User: The site on this target, an integrase catalytic domain-containing protein, mixes greasy side chains with charged and polar ones. How does a minibinder cover the former while satisfying the latter?

Target: MEVLTTDITYLPFGHSMLYLSSIMDIYNGEIVAYKIDDKQDQSLVNDTLNQIDIPEGCILHSDQGSVYTSYAYYQLYEEKGIIRSMSRKGTPADNAPIESFHSSLKSETFYINNELNRSNHIVIDIVEKYIKNYNNNRIQQKLGYLSPVKYRELIA

Starting binder: QEEEEEEEEEKDEKKYKIILDLLDVYFEMDGKDKDEQEKLLIEFLKKKGLYENEKLVEEVKKIVEENNDRHEKYKKVNKALMKYVLQ

This is the structural model for those sequences.
């Protein structure tokens, strides 16, 4: 675990909204932490980052969102020995892997199951089942047709 | 009125779990040929007690036969389940 990326995506359903904060290990594309909440605030991203034991000197990449530039998030960087990296404005390719993951989650299940998306816990269950399958079962050509978890286990 | 809303939510929760478990099958179908994908889908229907629904079974077999793309098969089977299970 040397370079991580993080981002938030919106999960709209009916008149409601949930927010998914994810952290991805760029090496194998594994989602190593995530949190879903009905508020897009500082606690969402702090709680996501606090789920993982990050090696000192690890790079954490994000966009320039206010939650990532906040003093509270900076304190977490310092406490954990994490090196901050941020996309420049107008360079969306820097976060392409996690944006691609969020896009796939939505297109492969969330939008297809729109008629089921009636409550927070249903949406949460959908997202959690997708992430579990993605990590353990999503075969990727760049990983030699292994899933993120299988690839990590092979090189462990 | 509150009790009716809770009962409807519980029914919806039970029904959506069948559809949600189809996502597991979608991932299992990756790298499989049409015959094996059909077997996985039929086994899923048996596990969920849906194999007795002859129209659903026939529609699922037709979907697997008529489509080459795994994602399109998943989308169409999902829609068929919503039609026969969630209504």
């Amino acid at each position: 675990m040397e370079v991580l990326t993080t981002d938030i995506t919106y999960l709209p359903f009916g008149h409601s909204m949930l927010y998914l904060s994810s952290i991805m290990d760029i090496y194998n594309g594994e989602i190593v932490a995530y949190k879903i909440d009905d508020k897009q605030d500082q606690s969402l991203v702090n709680d996501t980052l606090n789920q993982i034991d990050i090696p000192e000197g690890c790079i954490l990449h994000s966009d320039q969102g206010s939650v990532y530039t906040s003093y509270a998030y900076y304190q977490l960087y310092e406490e954990k020995g994490i090196i901050r990296s941020m996309s420049r404005k107008g360079t969306p390719a820097d976060n392409a892997p996690i944006e691609s993951f969020h896009s796939s989650l939505k297109s492969e299940t969330f939008y297809i199951n729109n008629e089921l998306n009636r409550s927070n816990h249903i949406v949460i269950d959908i997202v959690e089942k997708y992430i579990k399958n993605y990590n353990n079962n999503r075969i990727q050509q760049k990983l030699g047709y292994l899933s993120p978890v299988k690839y990590r286990e092979l090189i462990a | 009125q509150e009790e009716e809303e809770e009962e409807e939510e519980e029914k919806d929760e039970k029904k959506y779990k069948i559809i949600l478990d189809l996502l597991d099958v979608y991932f299992e179908m990756d790298g499989k040929d049409k015959d094996e994908q059909e077997k996985l889908l039929i086994e899923f229907l048996k596990k969920k007690g849906l194999y007795e629904n002859e129209k659903l079974v026939e529609e699922v077999k037709k979907i697997v036969e008529e489509n080459n793309d795994r994602h399109e098969k998943y989308k169409k089977v999902n829609k068929a389940l919503m039609k026969y299970v969630l209504q």

Expert: This one uses two helices. On helix 1, binder Leu20, Leu23 and Phe27 cover a stretch including target Ile126, Lys129 and Tyr130, while helix 4 lies against target Ile112. The binder has 87 residues, so every higher number here belongs to the target. All structures and effects are computed predictions for the interface, not measurements.

User: Tell me whether Phe44Leu affects how the binder binds the target.

Expert: It seems to: predicted binding improves, making this the current lead. Position 44, on helix 2, has no steady target contact before or after, so the effect is presumably indirect. Elsewhere, binder Tyr74 gains a hydrogen bond to the Glu108 backbone and Lys15 meets Leu116, though losses include Asp21's salt bridge to Lys129.

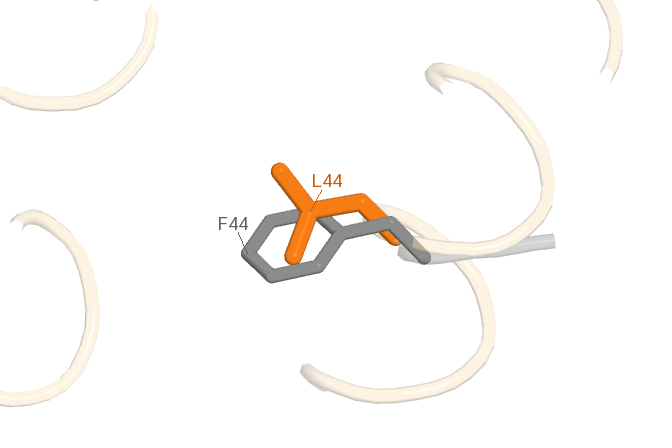
Phe44Leu, with the old side chain gray and the new orange; target residues, otherwise blue, are too distant to appear. Only one of the repeated predictions is pictured each time, with dashes for its possible hydrogen bonds; some don't hold up in repeat predictions, and the text doesn't count them.

User: Does Leu23Glu strengthen or weaken the complex?

Expert: It weakens the modelled complex greatly. Leucine rests against target Thr109, Lys129 and Tyr130. Glutamate still touches the first two and hydrogen-bonds to the Tyr130 backbone, but that probably cannot repay the cost of burying a charge.

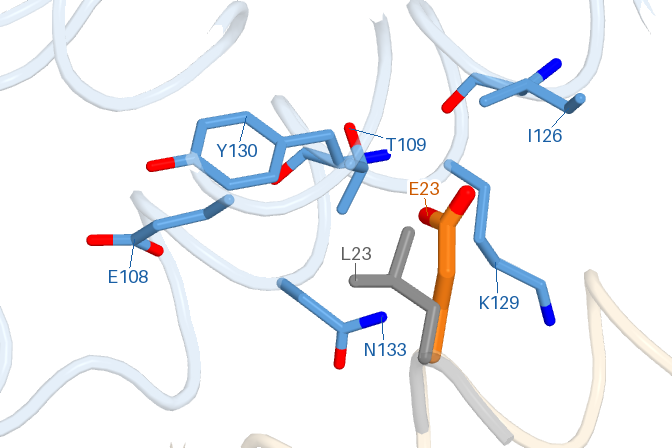
Leu23Glu beside target Thr109, Lys129 and Tyr130.

User: With His71Arg + Lys75Ala + Met82Glu, does the binder become less sticky?

Expert: Yes, it is predicted to be less sticky. Along helix 4, position 71 loses Glu108, while Ala75 still touches Ile112. Glu82, replacing a loosely engaged methionine, hydrogen-bonds to Asn113 but sits against the likewise negative Glu115. Repulsion may contribute, though this round isolates no mutation.

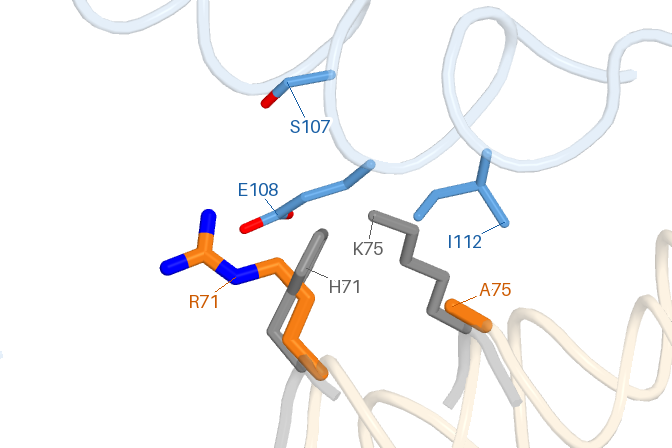
His71Arg and Lys75Ala near target Ser107, Glu108 and Ile112.

User: Does Tyr26Gly tend to improve or spoil binding?

Expert: It tends to spoil predicted binding badly. Tyrosine lies against Glu108 and hydrogen-bonds to it; glycine does neither and may loosen helix 1. Binder Tyr74 and Asn78 also lose their hydrogen bonds to the target, and new salt bridges elsewhere apparently fail to compensate.

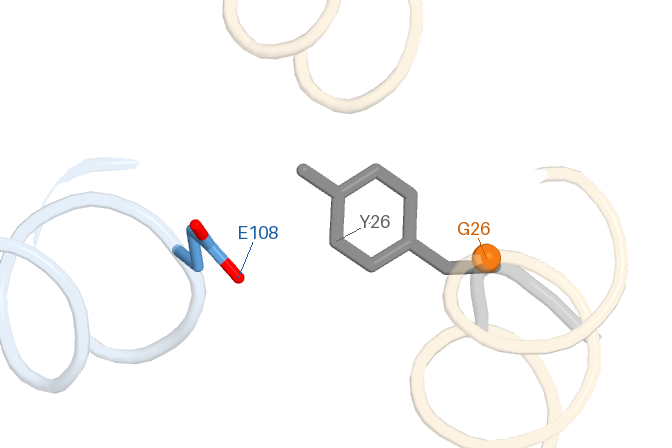
Tyr26Gly beside target Glu108.

User: Does Asp24Leu + Tyr74Phe + Lys75Arg affect binding?

Expert: It seems to: predicted binding weakens sharply, and the binder cannot be placed reliably. In the current lead, Asp24 pairs with Lys129 and hydrogen-bonds to Asn133, Tyr74 bonds to the Glu108 backbone, and Lys75 touches Ile112. Leucine and phenylalanine side chains cannot make those polar links, a plausible but unisolated cause.

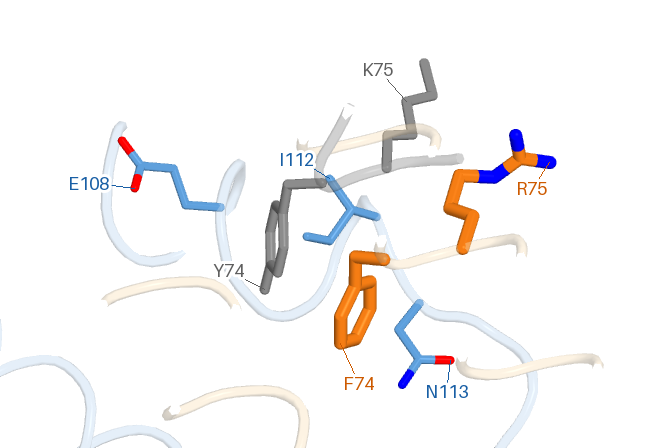
Tyr74Phe and Lys75Arg near target Glu108, Ile112 and Asn113.

User: Does Tyr16His + Tyr26His + Tyr74Glu strengthen or weaken the complex?

Expert: It weakens the computed complex. His16 preserves tyrosine's contacts with Ile122 and Asp125. However, His26 lets go of Glu108, and Glu74 loses the backbone hydrogen bond and only grazes Ile112, suggesting trouble around that patch.

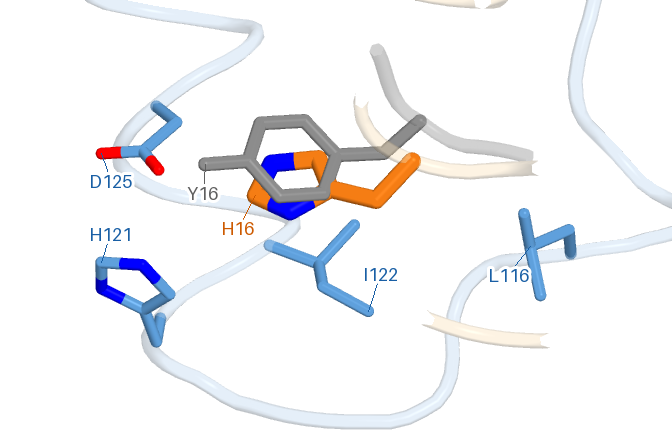
Tyr16His near target Ile122 and Asp125.

User: With Tyr74Phe alone, is the binder less sticky?

Expert: Yes, far less in the prediction. The ring still meets Ile112, but without the hydroxyl its hydrogen bond to the Glu108 backbone disappears. That bond probably helps anchor helix 4.

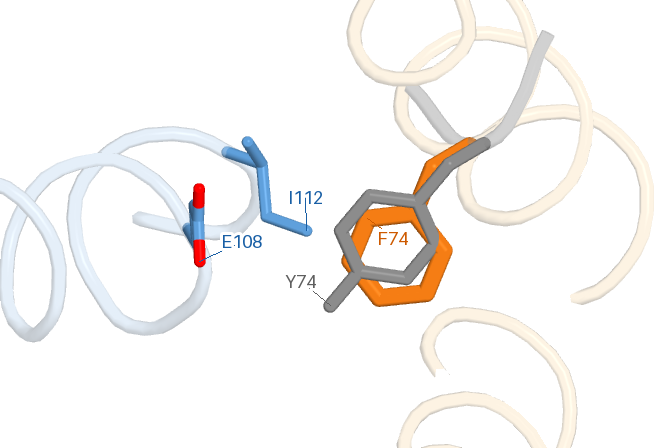
Tyr74Phe beside target Glu108 and Ile112.

User: Would Tyr26Lys improve or spoil binding?

Expert: It is expected to spoil it severely. Lysine could in principle pair with Glu108, yet no trustworthy arrangement emerges. Together with the glycine and histidine variants, this suggests that the position needs tyrosine's combination of ring, reach and hydroxyl.

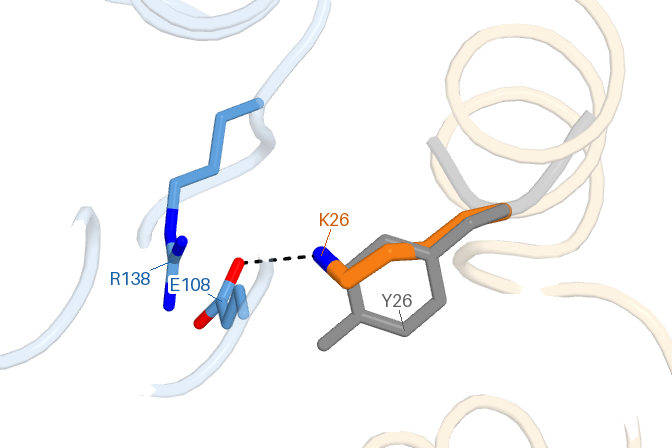
Tyr26Lys near target Glu108 and Arg138.

User: Tell me whether Leu23Lys + Asp24Glu + Phe27Tyr affects binding.

Expert: It seems to: computed binding falls steeply, leaving the new contacts uncertain. The original residues form helix 1's grip around Lys129, Tyr130 and Asn133, with Phe27 also reaching Tyr134, Asn137 and Arg138. Added charge and bulk may fit poorly there, but the mutations cannot be judged separately.

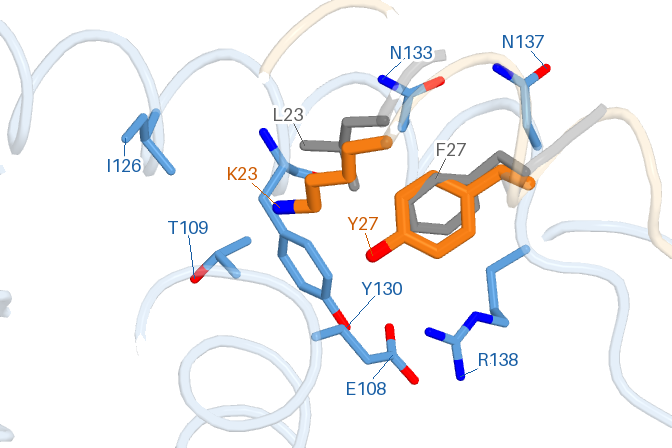
Phe27Tyr and Leu23Lys, laid onto the earlier design's pose, near target Thr109, Tyr130 and Asn133.

User: Does Tyr16Leu strengthen or weaken the complex?

Expert: It strengthens the predicted complex and joins Phe44Leu in the current lead. Tyrosine touches Ile122 and hydrogen-bonds to Asp125. Leucine gives up that bond and settles against Ile122 and Ile126, so a good hydrophobic fit seems worth more on this part of helix 1.

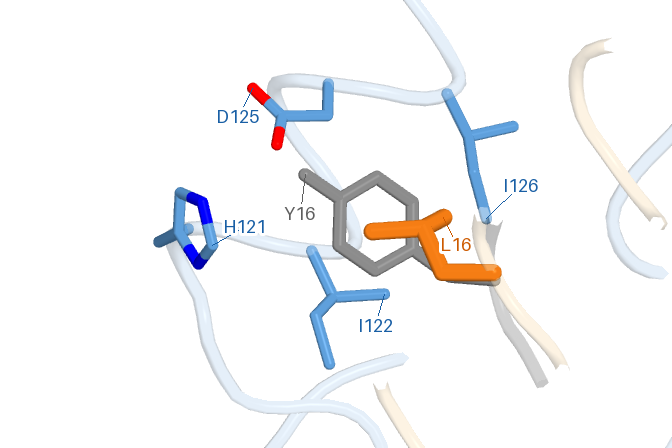
Tyr16Leu among target Ile122, Asp125 and Ile126.

User: Does Leu16Ile + Leu20Phe + Asp30Phe make the binder less sticky?

Expert: Yes, much less by prediction, with no dependable placement. In the current lead, both leucines touch Ile126, and loop residue Asp30 touches Ile139. The replacements are all hydrophobic, so greasiness alone appears insufficient; their shapes may not fit.

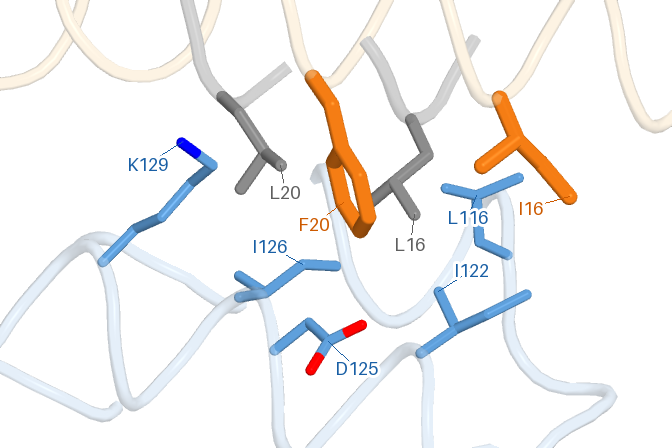
Leu20Phe and Leu16Ile near target Ile122, Ile126 and Lys129.

User: Does Leu20Val + His71Gln + Lys75Arg tend to improve or spoil binding?

Expert: It tends to spoil modelled binding greatly. Beforehand, Leu20 lies against Ile126 and Lys129, His71 hydrogen-bonds to the Ser107 backbone, and Lys75 brushes Ile112. Valine may be too short, but the variant's position is too uncertain for contacts to explain the loss.

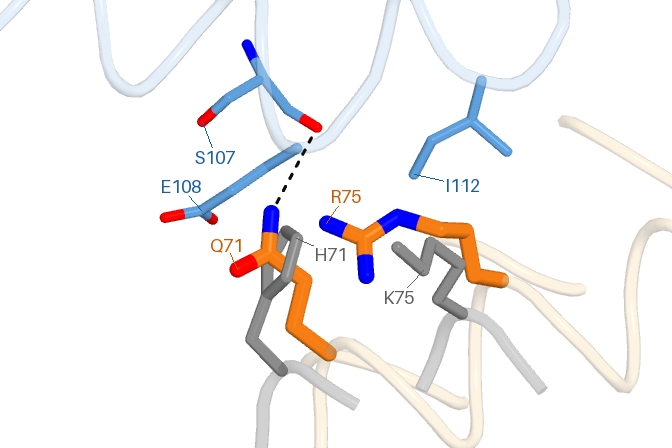
His71Gln and Lys75Arg near target Ser107, Glu108 and Ile112.

User: Does His71Arg by itself affect binding?

Expert: It doesn't appear to: predicted binding is about the same, so the current lead stays. Arginine hydrogen-bonds to Ser107 and adds a salt bridge to Glu108, while binder Glu8 and Asp12 pair with Arg118. Such pairs may gain little over contact with water.

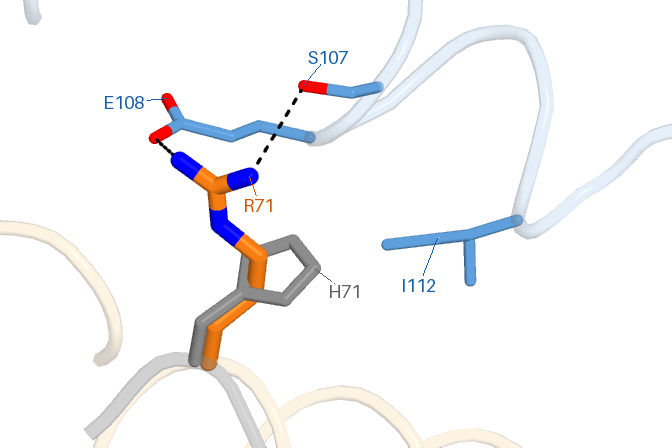
His71Arg beside target Ser107 and Glu108.

User: Does Asp12Tyr + Gly31Asp + His71Leu strengthen or weaken the complex?

Expert: It weakens the modelled complex drastically, and no credible binding geometry results. In the current lead, Asp12 touches Leu116, Gly31 skims Ile139 and His71 bonds to Ser107. Extra bulk, a stiffer loop or the lost hydrogen-bonding group could each matter.

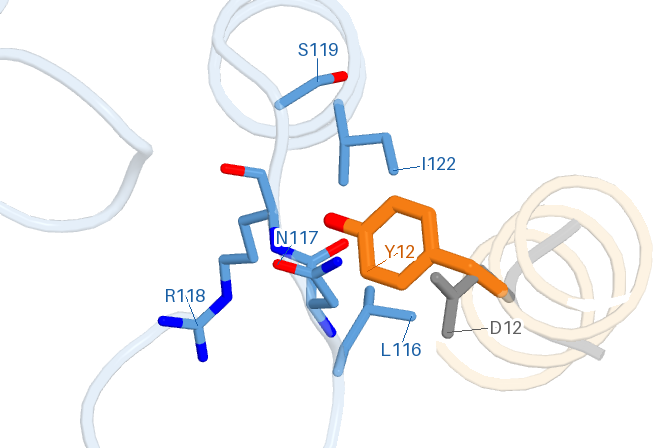
Asp12Tyr, laid onto the earlier design's pose, near target Leu116, Arg118 and Ile122.

User: With Lys15Met + Asp30Gln + Asp35Lys, does the binder become less sticky?

Expert: No, it is predicted to become stickier, and all three enter the current lead. Met15 keeps lysine's contact with Leu116 without the charge. Gln30 still touches Ile139 and adds hydrogen bonds to the Asn137 and Ile139 backbones. Position 35, on helix 2, stays off the interface, and binder Arg70 no longer sits close to the like-charged Arg138. Any of these could contribute.

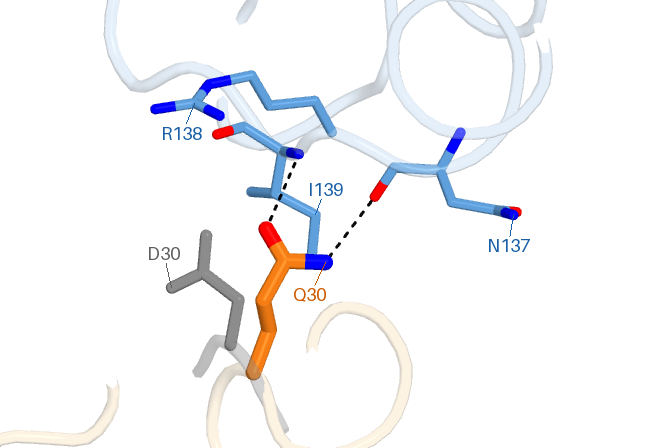
Asp30Gln beside target Asn137, Arg138 and Ile139.

User: Does Leu23Ile tend to improve or spoil binding?

Expert: It seems to do neither in the prediction, and is not kept. Isoleucine retains Lys129 but loses Tyr130, while binder Leu20 picks up Asp125. Unlike glutamate, it preserves the position's nonpolar character, which may explain the tolerance.

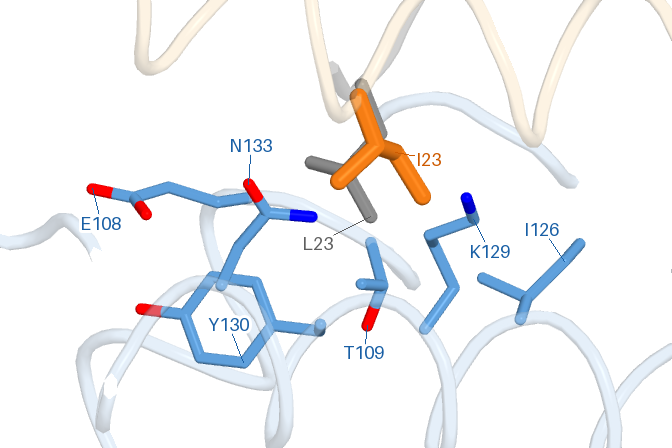
Leu23Ile near target Lys129 and Tyr130.

User: Tell me whether Asp12Asn + Leu23Ile + Gln30Asn affects binding.

Expert: It doesn't appear to: computed binding is about level, and the current lead stands. Position 12 moves from grazing Ile122 to touching Leu116, and Ile23 trades Tyr130 for Thr109. The shorter Asn30 loses glutamine's hydrogen bonds, so either those are modest contributors or the other changes offset them.

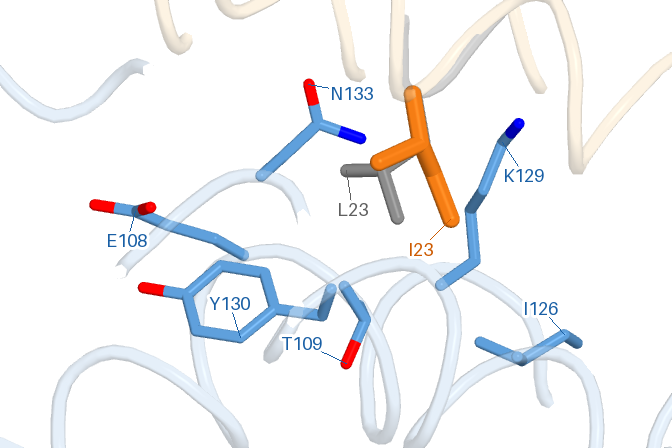
Leu23Ile near target Thr109, Lys129 and Tyr130.

User: Which design is best overall, and what does this target want?

Expert: The best carries Lys15Met + Tyr16Leu + Asp30Gln + Asp35Lys + Phe44Leu. Its predicted binding is far better than the starting binder's, and its interface is modelled with confidence.

Final binder: QEEEEEEEEEKDEKMLKIILDLLDVYFEMQGKDKKEQEKLLIELLKKKGLYENEKLVEEVKKIVEENNDRHEKYKKVNKALMKYVLQ

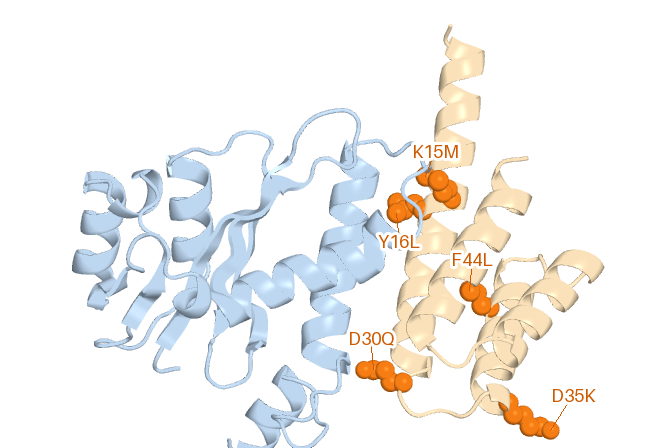
The final complex, with the target pale blue, the binder pale orange and the mutated side chains as orange spheres.

The predictions favor a nonpolar face on binder helix 1: Met15 and Ile19 against Leu116, leucines at 16 and 20 around Ile126, leucine or isoleucine at 23 against Lys129, and Phe27 beside Tyr130 and Tyr134.

Around that face, they favor well-placed polar groups, above all Tyr26 and Tyr74, which hydrogen-bond to target Glu108. Asp24 engages Lys129 and Asn133, Asn78 bonds to Asn113, and Gln30 reaches the backbone around Ile139, though their individual worth is untested. Position 71 accepts histidine or arginine.

They disfavor charge at position 23 and replacing Tyr26 or Tyr74, even with similar rings. Reshaping Leu20 also looks risky, though it changes only alongside other mutations, and extra salt bridges do not necessarily improve predicted binding.